# Side-chain replacements in a minibinder against a bacterial phosphoesterase

The target was a bacterial phosphoesterase: MRIGIISDTHMPRRGNTLPQFVLEAFSNVDMILHAGDINDWSVLRELNELAPTTAIAGNTDSPAMADILGQKITLELDGFQVGLTHGHLGRGKTTPERALHTFPDADVIVFGHSHQPYNKDHNGQLLLNPGSATDPRGEPRPSVAILTLTDAGASAEIVYR

The starting design was a minibinder of 63 residues: MRYVKYTLVDLATGERIVMKVEGDPAKVPEYRVAYALSSFLRLVKRILGPRKRKLRLTVEIED

Predicted structure:
Amino acid sequence: MRIGIISDTHMPRRGNTLPQFVLEAFSNVDMILHAGDINDWSVLRELNELAPTTAIAGNTDSPAMADILGQKITLELDGFQVGLTHGHLGRGKTTPERALHTFPDADVIVFGHSHQPYNKDHNGQLLLNPGSATDPRGEPRPSVAILTLTDAGASAEIVYR
Amino acid sequence: MRYVKYTLVDLATGERIVMKVEGDPAKVPEYRVAYALSSFLRLVKRILGPRKRKLRLTVEIED
């Protein structure tokens, strides 16, 4: 199973449509996860045209959007527990710490918020932040991720523009 | 912490798909439940494919 991971799109402020590299990176995924700071519903409409999309709200999303999407989702896919959160809530001094504390039992934890790509194993838990597809801030390039679930385990790749 | 849990089981194969969305259903608008269910069913269709199937969908509130 191939899962497109995207976060912190901040649209329309950061543009009116998804960047072309996102469309290319997600051309052959089974589903998409958006880890929040979406801002406009059109982002989710565009992503859903590529593949079934599950999203949570981030700290810059409207209260109305947060009420619809929620801020914490767990998925069970092919025997893997996948947690989805933005990373702005809960215990911890850093975004990865807050994500880890949110899902102590997940196999994969998908988060955003920092706009910094992160792809590391923590005691058998894969912590994955795709970075921002539109607003890299201190990072040299925008990014997304591909999460792959197989019989061999969970792995991820950061895909830069 | 409360969840709405969506479970789909293919009755022929035993394949399972589960999604939990955090929230108190008594405080969550009906359109959040409708949105989450729609997203879940879209995911199910993609993963299980177009074959004719006998499926069980369960929606539960968990603490």

The site combined a target strand, Q71 to L77, with neighbouring helices and loops. It offered hydrophobic side chains such as M31, W41, P52 and I68, bordered by the polar D30, N48 and D67. The binder's second strand paired with the target strand through the backbones of V18, K20 and E22, while its first helix lay across the adjoining surface.

All structures and outcomes here were computed rather than measured.

## 1. S39K and L43I

With S39K and L43I, predicted binding suffered greatly relative to the starting design. In the binder helix, S39 had grazed target T53 and L43 had rested against target M31, but the mutant could not be placed reliably. A long, charged lysine may have fitted poorly, although the two replacements were not tested apart.

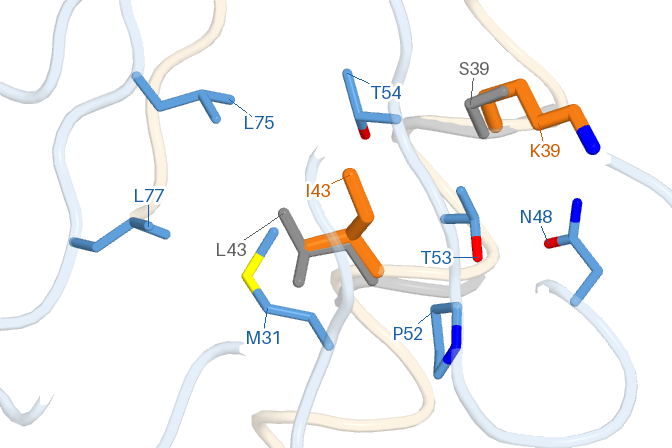
S39K and L43I near target M31, T53 and T54, with old side chains gray, new ones orange and target residues blue. Each close-up shows one of several predicted models, with close polar atoms joined by dashes; some don't hold up in repeat predictions, and the text doesn't count them.

## 2. R32M and R46V

The computed affinity of the R32M and R46V mutant fell far below that of the starting design. Binder R32 had hydrogen-bonded to the backbone of target D67, and R46, further along the helix, to that of target V29. No dependable complex emerged. Neither new side chain can donate a hydrogen bond, which plausibly contributed.

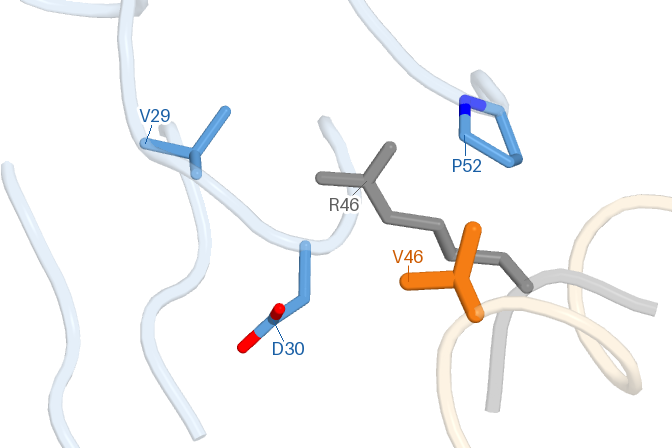
R46V beside target V29, D30 and P52.

## 3. A36T

Checked in silico, A36T looked like a wash for predicted binding. Neither alanine nor threonine made lasting contact from this helix position, and the loss of packing between binder M19 and target I73 carried no evident cost. The starting design was retained.

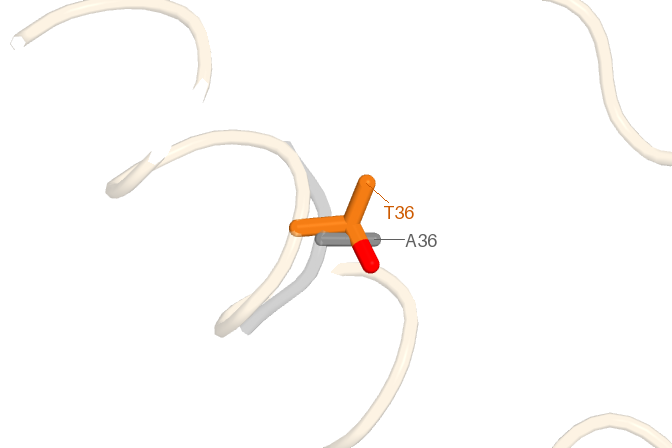
A36T, with no target residue near enough to be drawn.

## 4. R32V and L43V

Modelled engagement of the target waned with R32V and L43V. Binder R32 had contacted target D67 and I68, and L43 had met target M31. Short valines may have failed to reach these partners from the helix, but the mutant's position was too uncertain to tell.

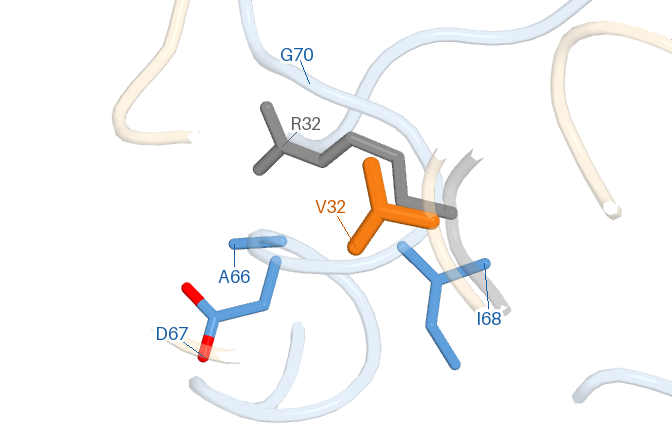
R32V near target A66, D67 and I68.

## 5. M19Q and K20E

As for M19Q and K20E, predicted binding suffered. In the binder strand, M19 had lain against target I73 and L75, while the K20 backbone paired with target T74. The mutant had no trustworthy binding mode. A polar amide may suit that hydrophobic patch poorly, though the charge reversal at position 20 could also have mattered.

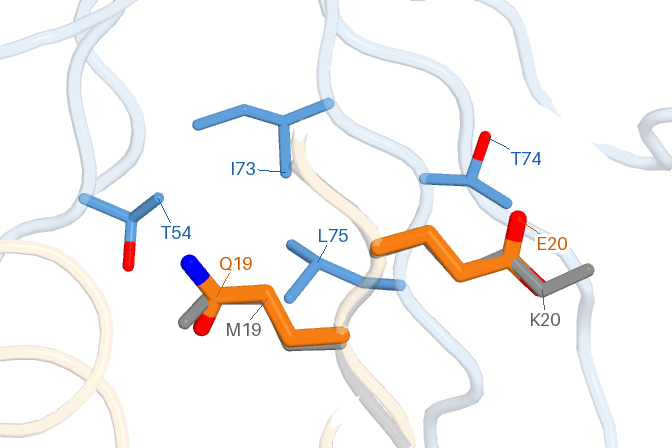
M19Q and K20E beside target T54, I73, T74 and L75.

## 6. E15Q and L43I

The computed affinity of the E15Q and L43I mutant improved over the starting design. On the binder strand, E15 had lacked a stable partner, whereas Q15 brushed target D78. In the helix, I43 kept leucine's contact with target M31, and S39 gained a hydrogen bond to target T54. Removing a negative charge near an aspartate may have helped, as may reshaping the hydrophobic contact. Both replacements were carried forward.

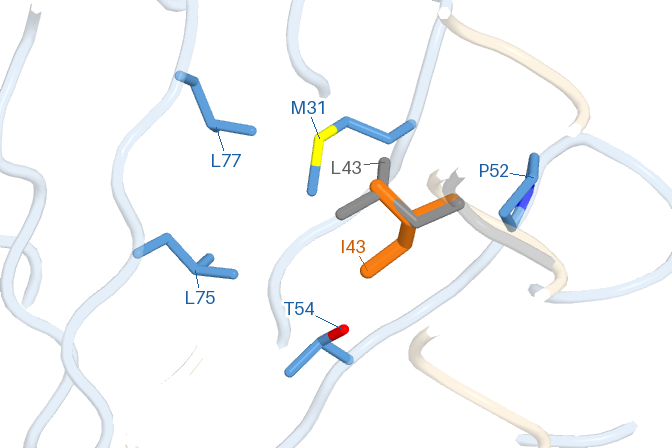
L43I among target M31, P52, L75 and L77.

## 7. R46F

In the prediction, R46F looked like a large downgrade from the best design so far. Binder R46 had hydrogen-bonded to the backbone of target V29, formed a salt bridge with D30 and leaned on P52. The mutant found no convincing placement. A rigid, nonpolar ring probably could not serve this partly polar site.

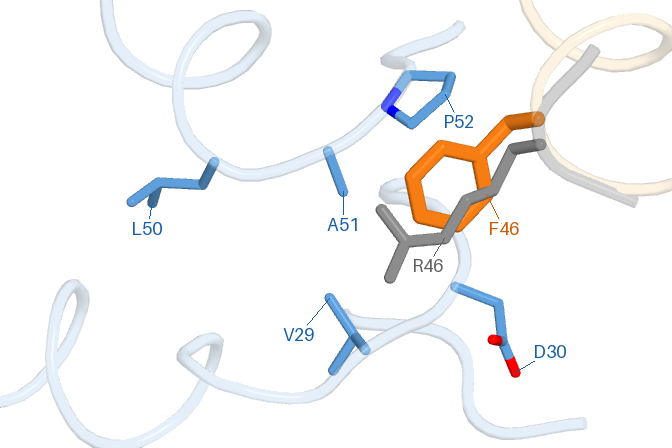
R46F near target V29, D30 and P52.

## 8. V28I and R46Q

Predicted engagement weakened with V28I and R46Q. In the binder loop, I28 lost valine's faint contact with target D67. Binder Q46 still lay against target D30 and P52, but without arginine's salt bridge or its hydrogen bond to target V29. Either replacement could have been responsible, and neither was kept.

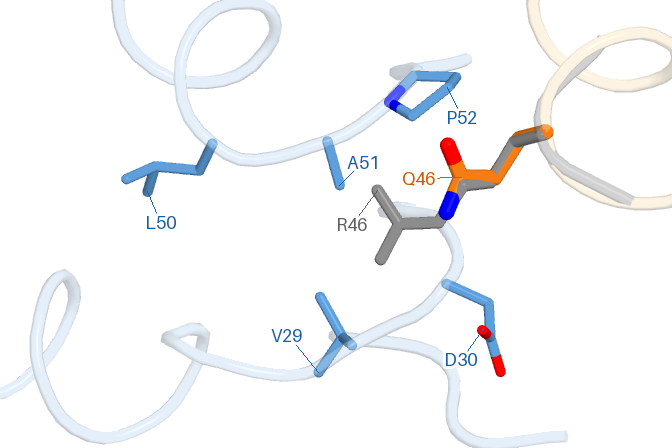
R46Q beside target V29, D30 and P52.

## 9. V21F and R42K

In the case of V21F and R42K, modelled binding suffered. V21 in the binder strand had nestled against target I73, whereas F21 only skimmed K72 and I73, and binder E22 lost its backbone bond to target K72. In the helix, K42 retained contact with target P52 but lacked arginine's hydrogen bond to N48. The bulky ring may have disturbed strand pairing, though its effect was not isolated.

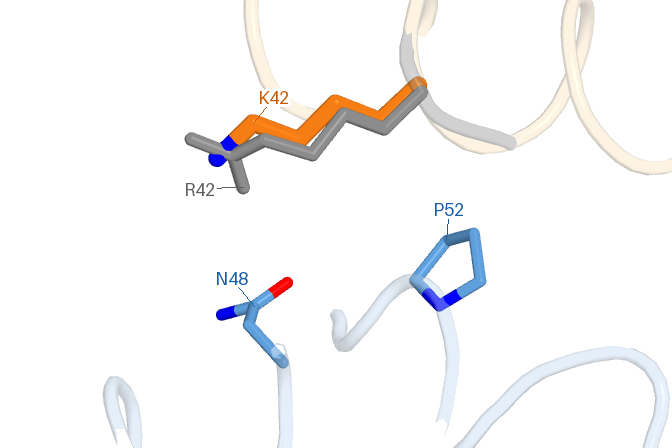
R42K beside target N48 and P52.

## 10. S39Q

The computed affinity of the S39Q mutant rose far above that of the best design so far. Serine had hydrogen-bonded from the binder helix to target T53 and T54, yet glutamine only lightly touched N48, T53 and T54, so the local contacts did not explain the gain.

Elsewhere, binder R16 now met target E76, binder E22 paired with the backbone of target Q71, and binder K27 formed a salt bridge with target D67. The longer side chain may have shifted how the whole binder sat. S39Q was carried forward.

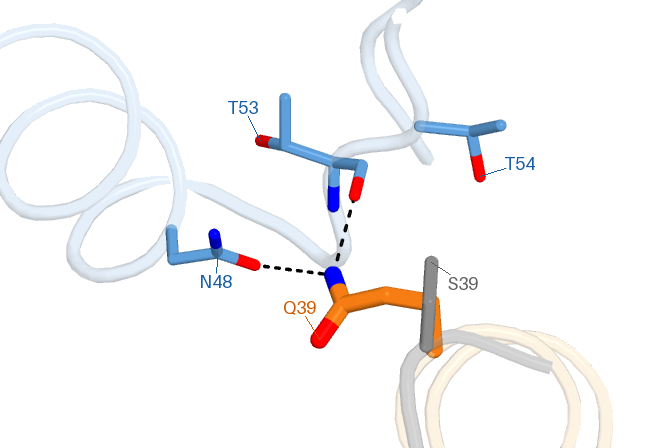
S39Q near target N48, T53 and T54.

## 11. R46N

Checked in silico, R46N looked like a major downgrade in predicted binding. Binder N46 still touched target P52 and hydrogen-bonded to the backbone of D30, but arginine's salt bridge and its bond to target V29 were gone. The distant salt bridge from binder K27 to target D67 also disappeared. Asparagine may have been too short to reach this site without moving the binder.

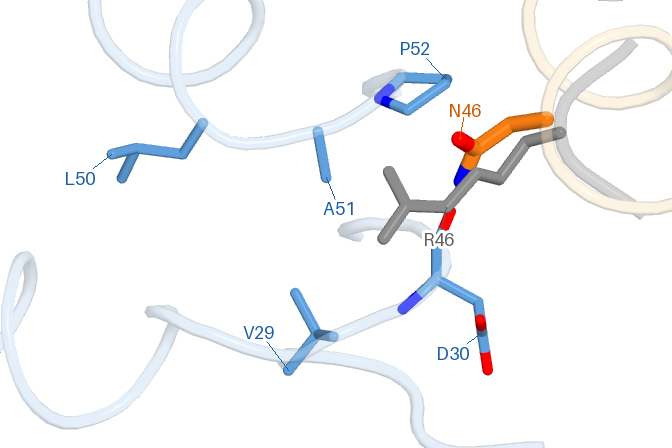
R46N near target V29, D30 and P52.

## 12. A26P and A36T

Modelled engagement intensified with A26P and A36T. Neither alanine had held a lasting contact. Now P26 in the binder loop rested on target D67, and T36 in the helix grazed target I68. Binder K27 exchanged its salt bridge with target D67 for a backbone hydrogen bond, binder D24 gained a backbone hydrogen bond to target Q71, and binder M19 reached target T54.

Proline may have steadied the loop. A36T alone had been neutral, but in an earlier design, so a contribution here remained possible. Both were carried forward.

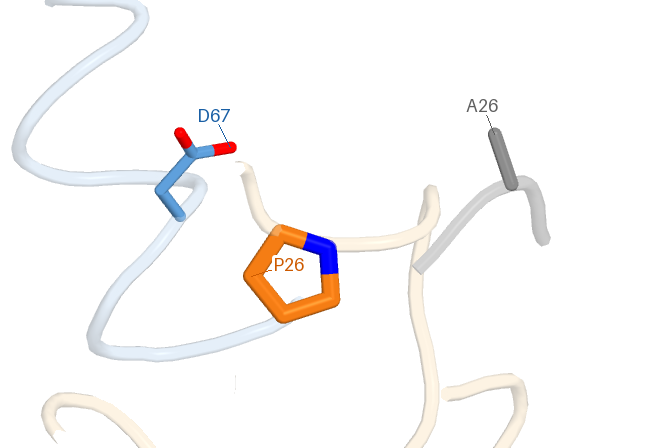
A26P beside target D67, with the old binder laid onto the new pose.

## 13. E22Q and K27R

With E22Q and K27R, predicted binding was essentially unaffected. Binder Q22 lost glutamate's salt bridge to target K72 but preserved backbone pairing with Q71 and K72. In the loop, R27 made a salt bridge with target D67 in place of a backbone hydrogen bond. The changes may have offset each other, or each may have mattered little. Neither was adopted.

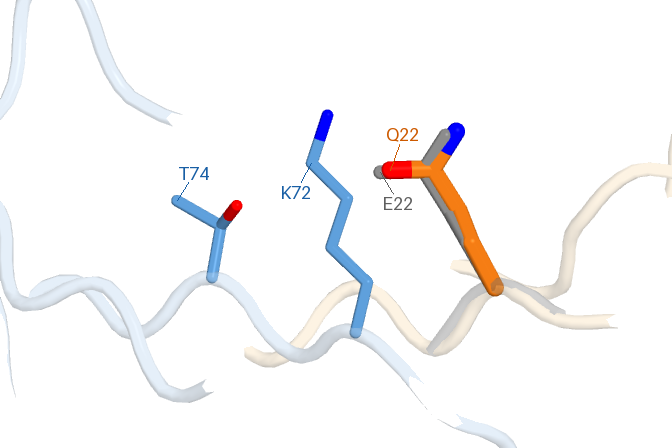
E22Q beside target K72 and T74.

## 14. M19N and K20W

The computed affinity of the M19N and K20W mutant declined sharply relative to the best design so far. Binder M19 had contacted target T54 and L75, and K20 had paired with target T74. The new complex could not be modelled with confidence. As with M19Q, losing a hydrophobic side chain was a plausible cause, but position 20 had again changed too.

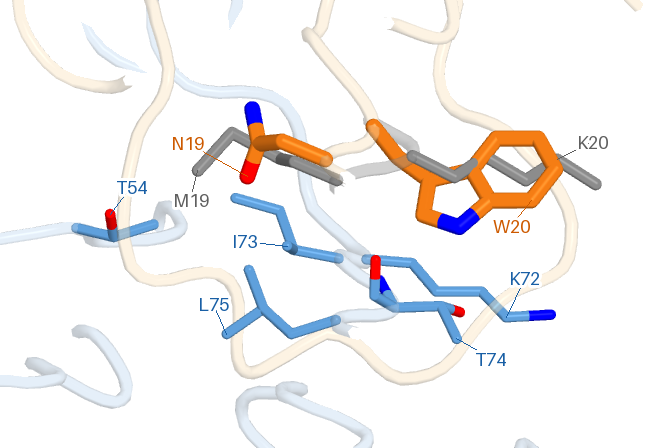
M19N and K20W near target T54, T74 and L75, with the mutant laid onto the earlier design's pose.

## 15. D24Y and K27H

In the model, D24Y and K27H looked like a downgrade. Within the binder loop, Y24 kept the backbone hydrogen bond to target Q71, but H27 and its neighbour P26 both lost hold of target D67. Binder Y31 gained packing against target D67 and I68, apparently too little to make up for a loosened loop.

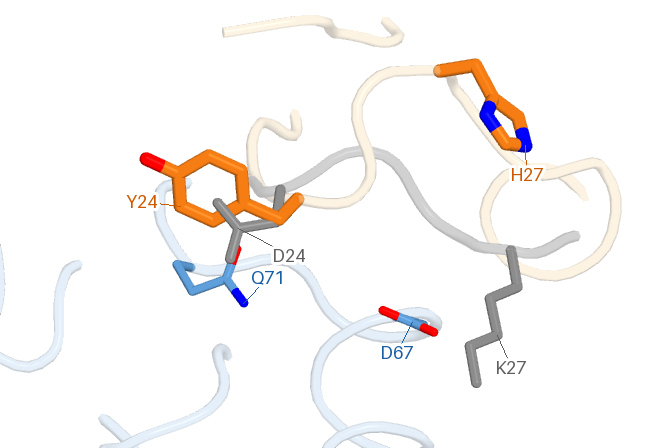
D24Y and K27H near target D67 and Q71.

## 16. R46Q

Predicted engagement persisted about unchanged with R46Q. Binder Q46 stayed against target D30 and P52 while giving up the salt bridge and the hydrogen bond to target V29. Positive charge therefore seemed dispensable here. Compared with asparagine and phenylalanine, glutamine may offer a better combination of reach and polarity. The decline in mutant 8 might thus have reflected V28I or the different background. R46 was retained.

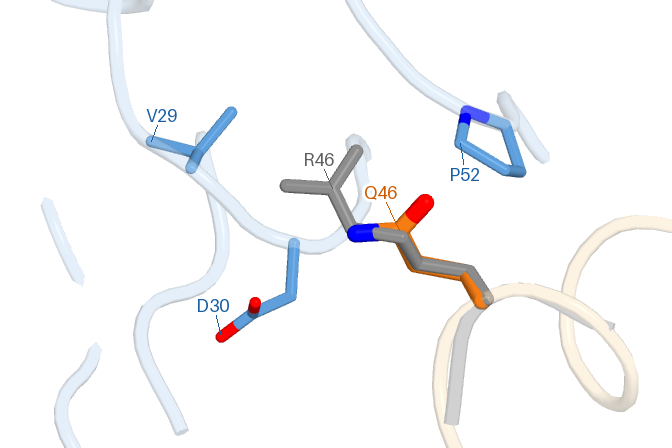
R46Q beside target V29, D30 and P52.

## 17. Y35T and R42K

As for Y35T and R42K, modelled binding was little changed. Y35 in the binder helix had spanned target W41, I68 and L69, whereas the smaller T35 reached only I68. Binder K42 kept contact with target P52 but lost hydrogen bonding to N48. The contacts did not explain why these losses were tolerated, and the pair was not adopted.

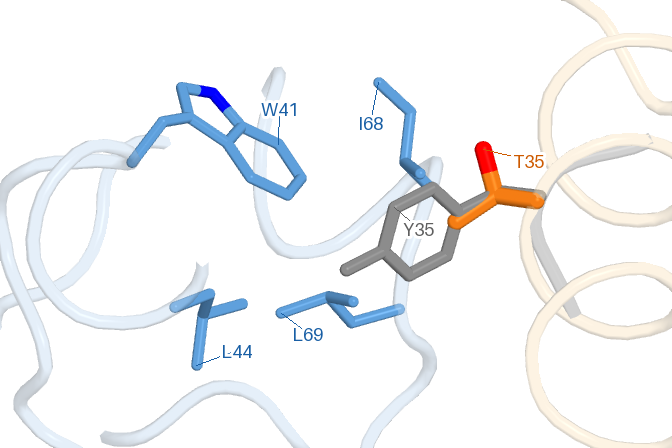
Y35T near target W41, L44, I68 and L69.

## The resulting design and its lessons

The best design overall carried E15Q, A26P, A36T, S39Q and L43I: MRYVKYTLVDLATGQRIVMKVEGDPPKVPEYRVAYTLSQFLRIVKRILGPRKRKLRLTVEIED

It was predicted to bind far better than the starting design, with a confidently modelled interface.

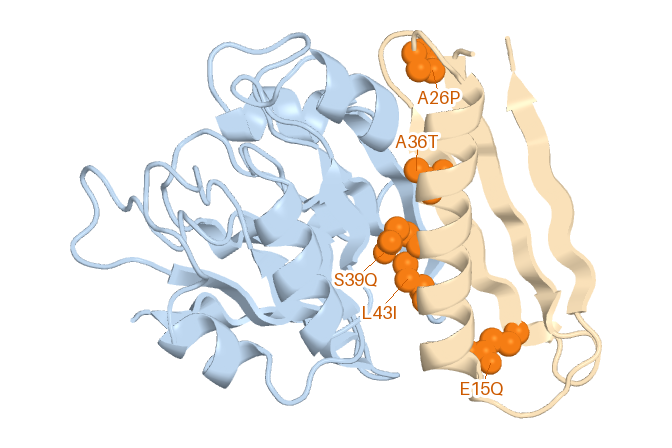
The final complex, with the target pale blue, the binder pale orange and side chains that differ from the start as orange spheres.

The predictions favored a binder strand whose backbone at positions 18, 20 and 22 paired with the target between Q71 and E76. Hydrophobic M19 and compact V21 supported it, and binder R16 added a salt bridge to target E76. Polar amides at 19 and a bulky ring at 21 appeared only in poorer mutants, though always with a second replacement.

In the binder loop, the predictions favored staying close to target D67, with proline at 26 and lysine or arginine at 27. Along the helix, the clearest preference was glutamine at 39, while the mutant containing lysine there fared badly. The best design also had R32 bonding to the target backbone and I43 against target M31, and mutants with nonpolar replacements at 32 declined.

At binder position 46, the predictions favored a long polar side chain, arginine or glutamine, against target D30 and P52, and argued against phenylalanine or the shorter asparagine. Binder Y35 and R42 tolerated joint replacement despite their contacts, so a modelled contact was not always a requirement.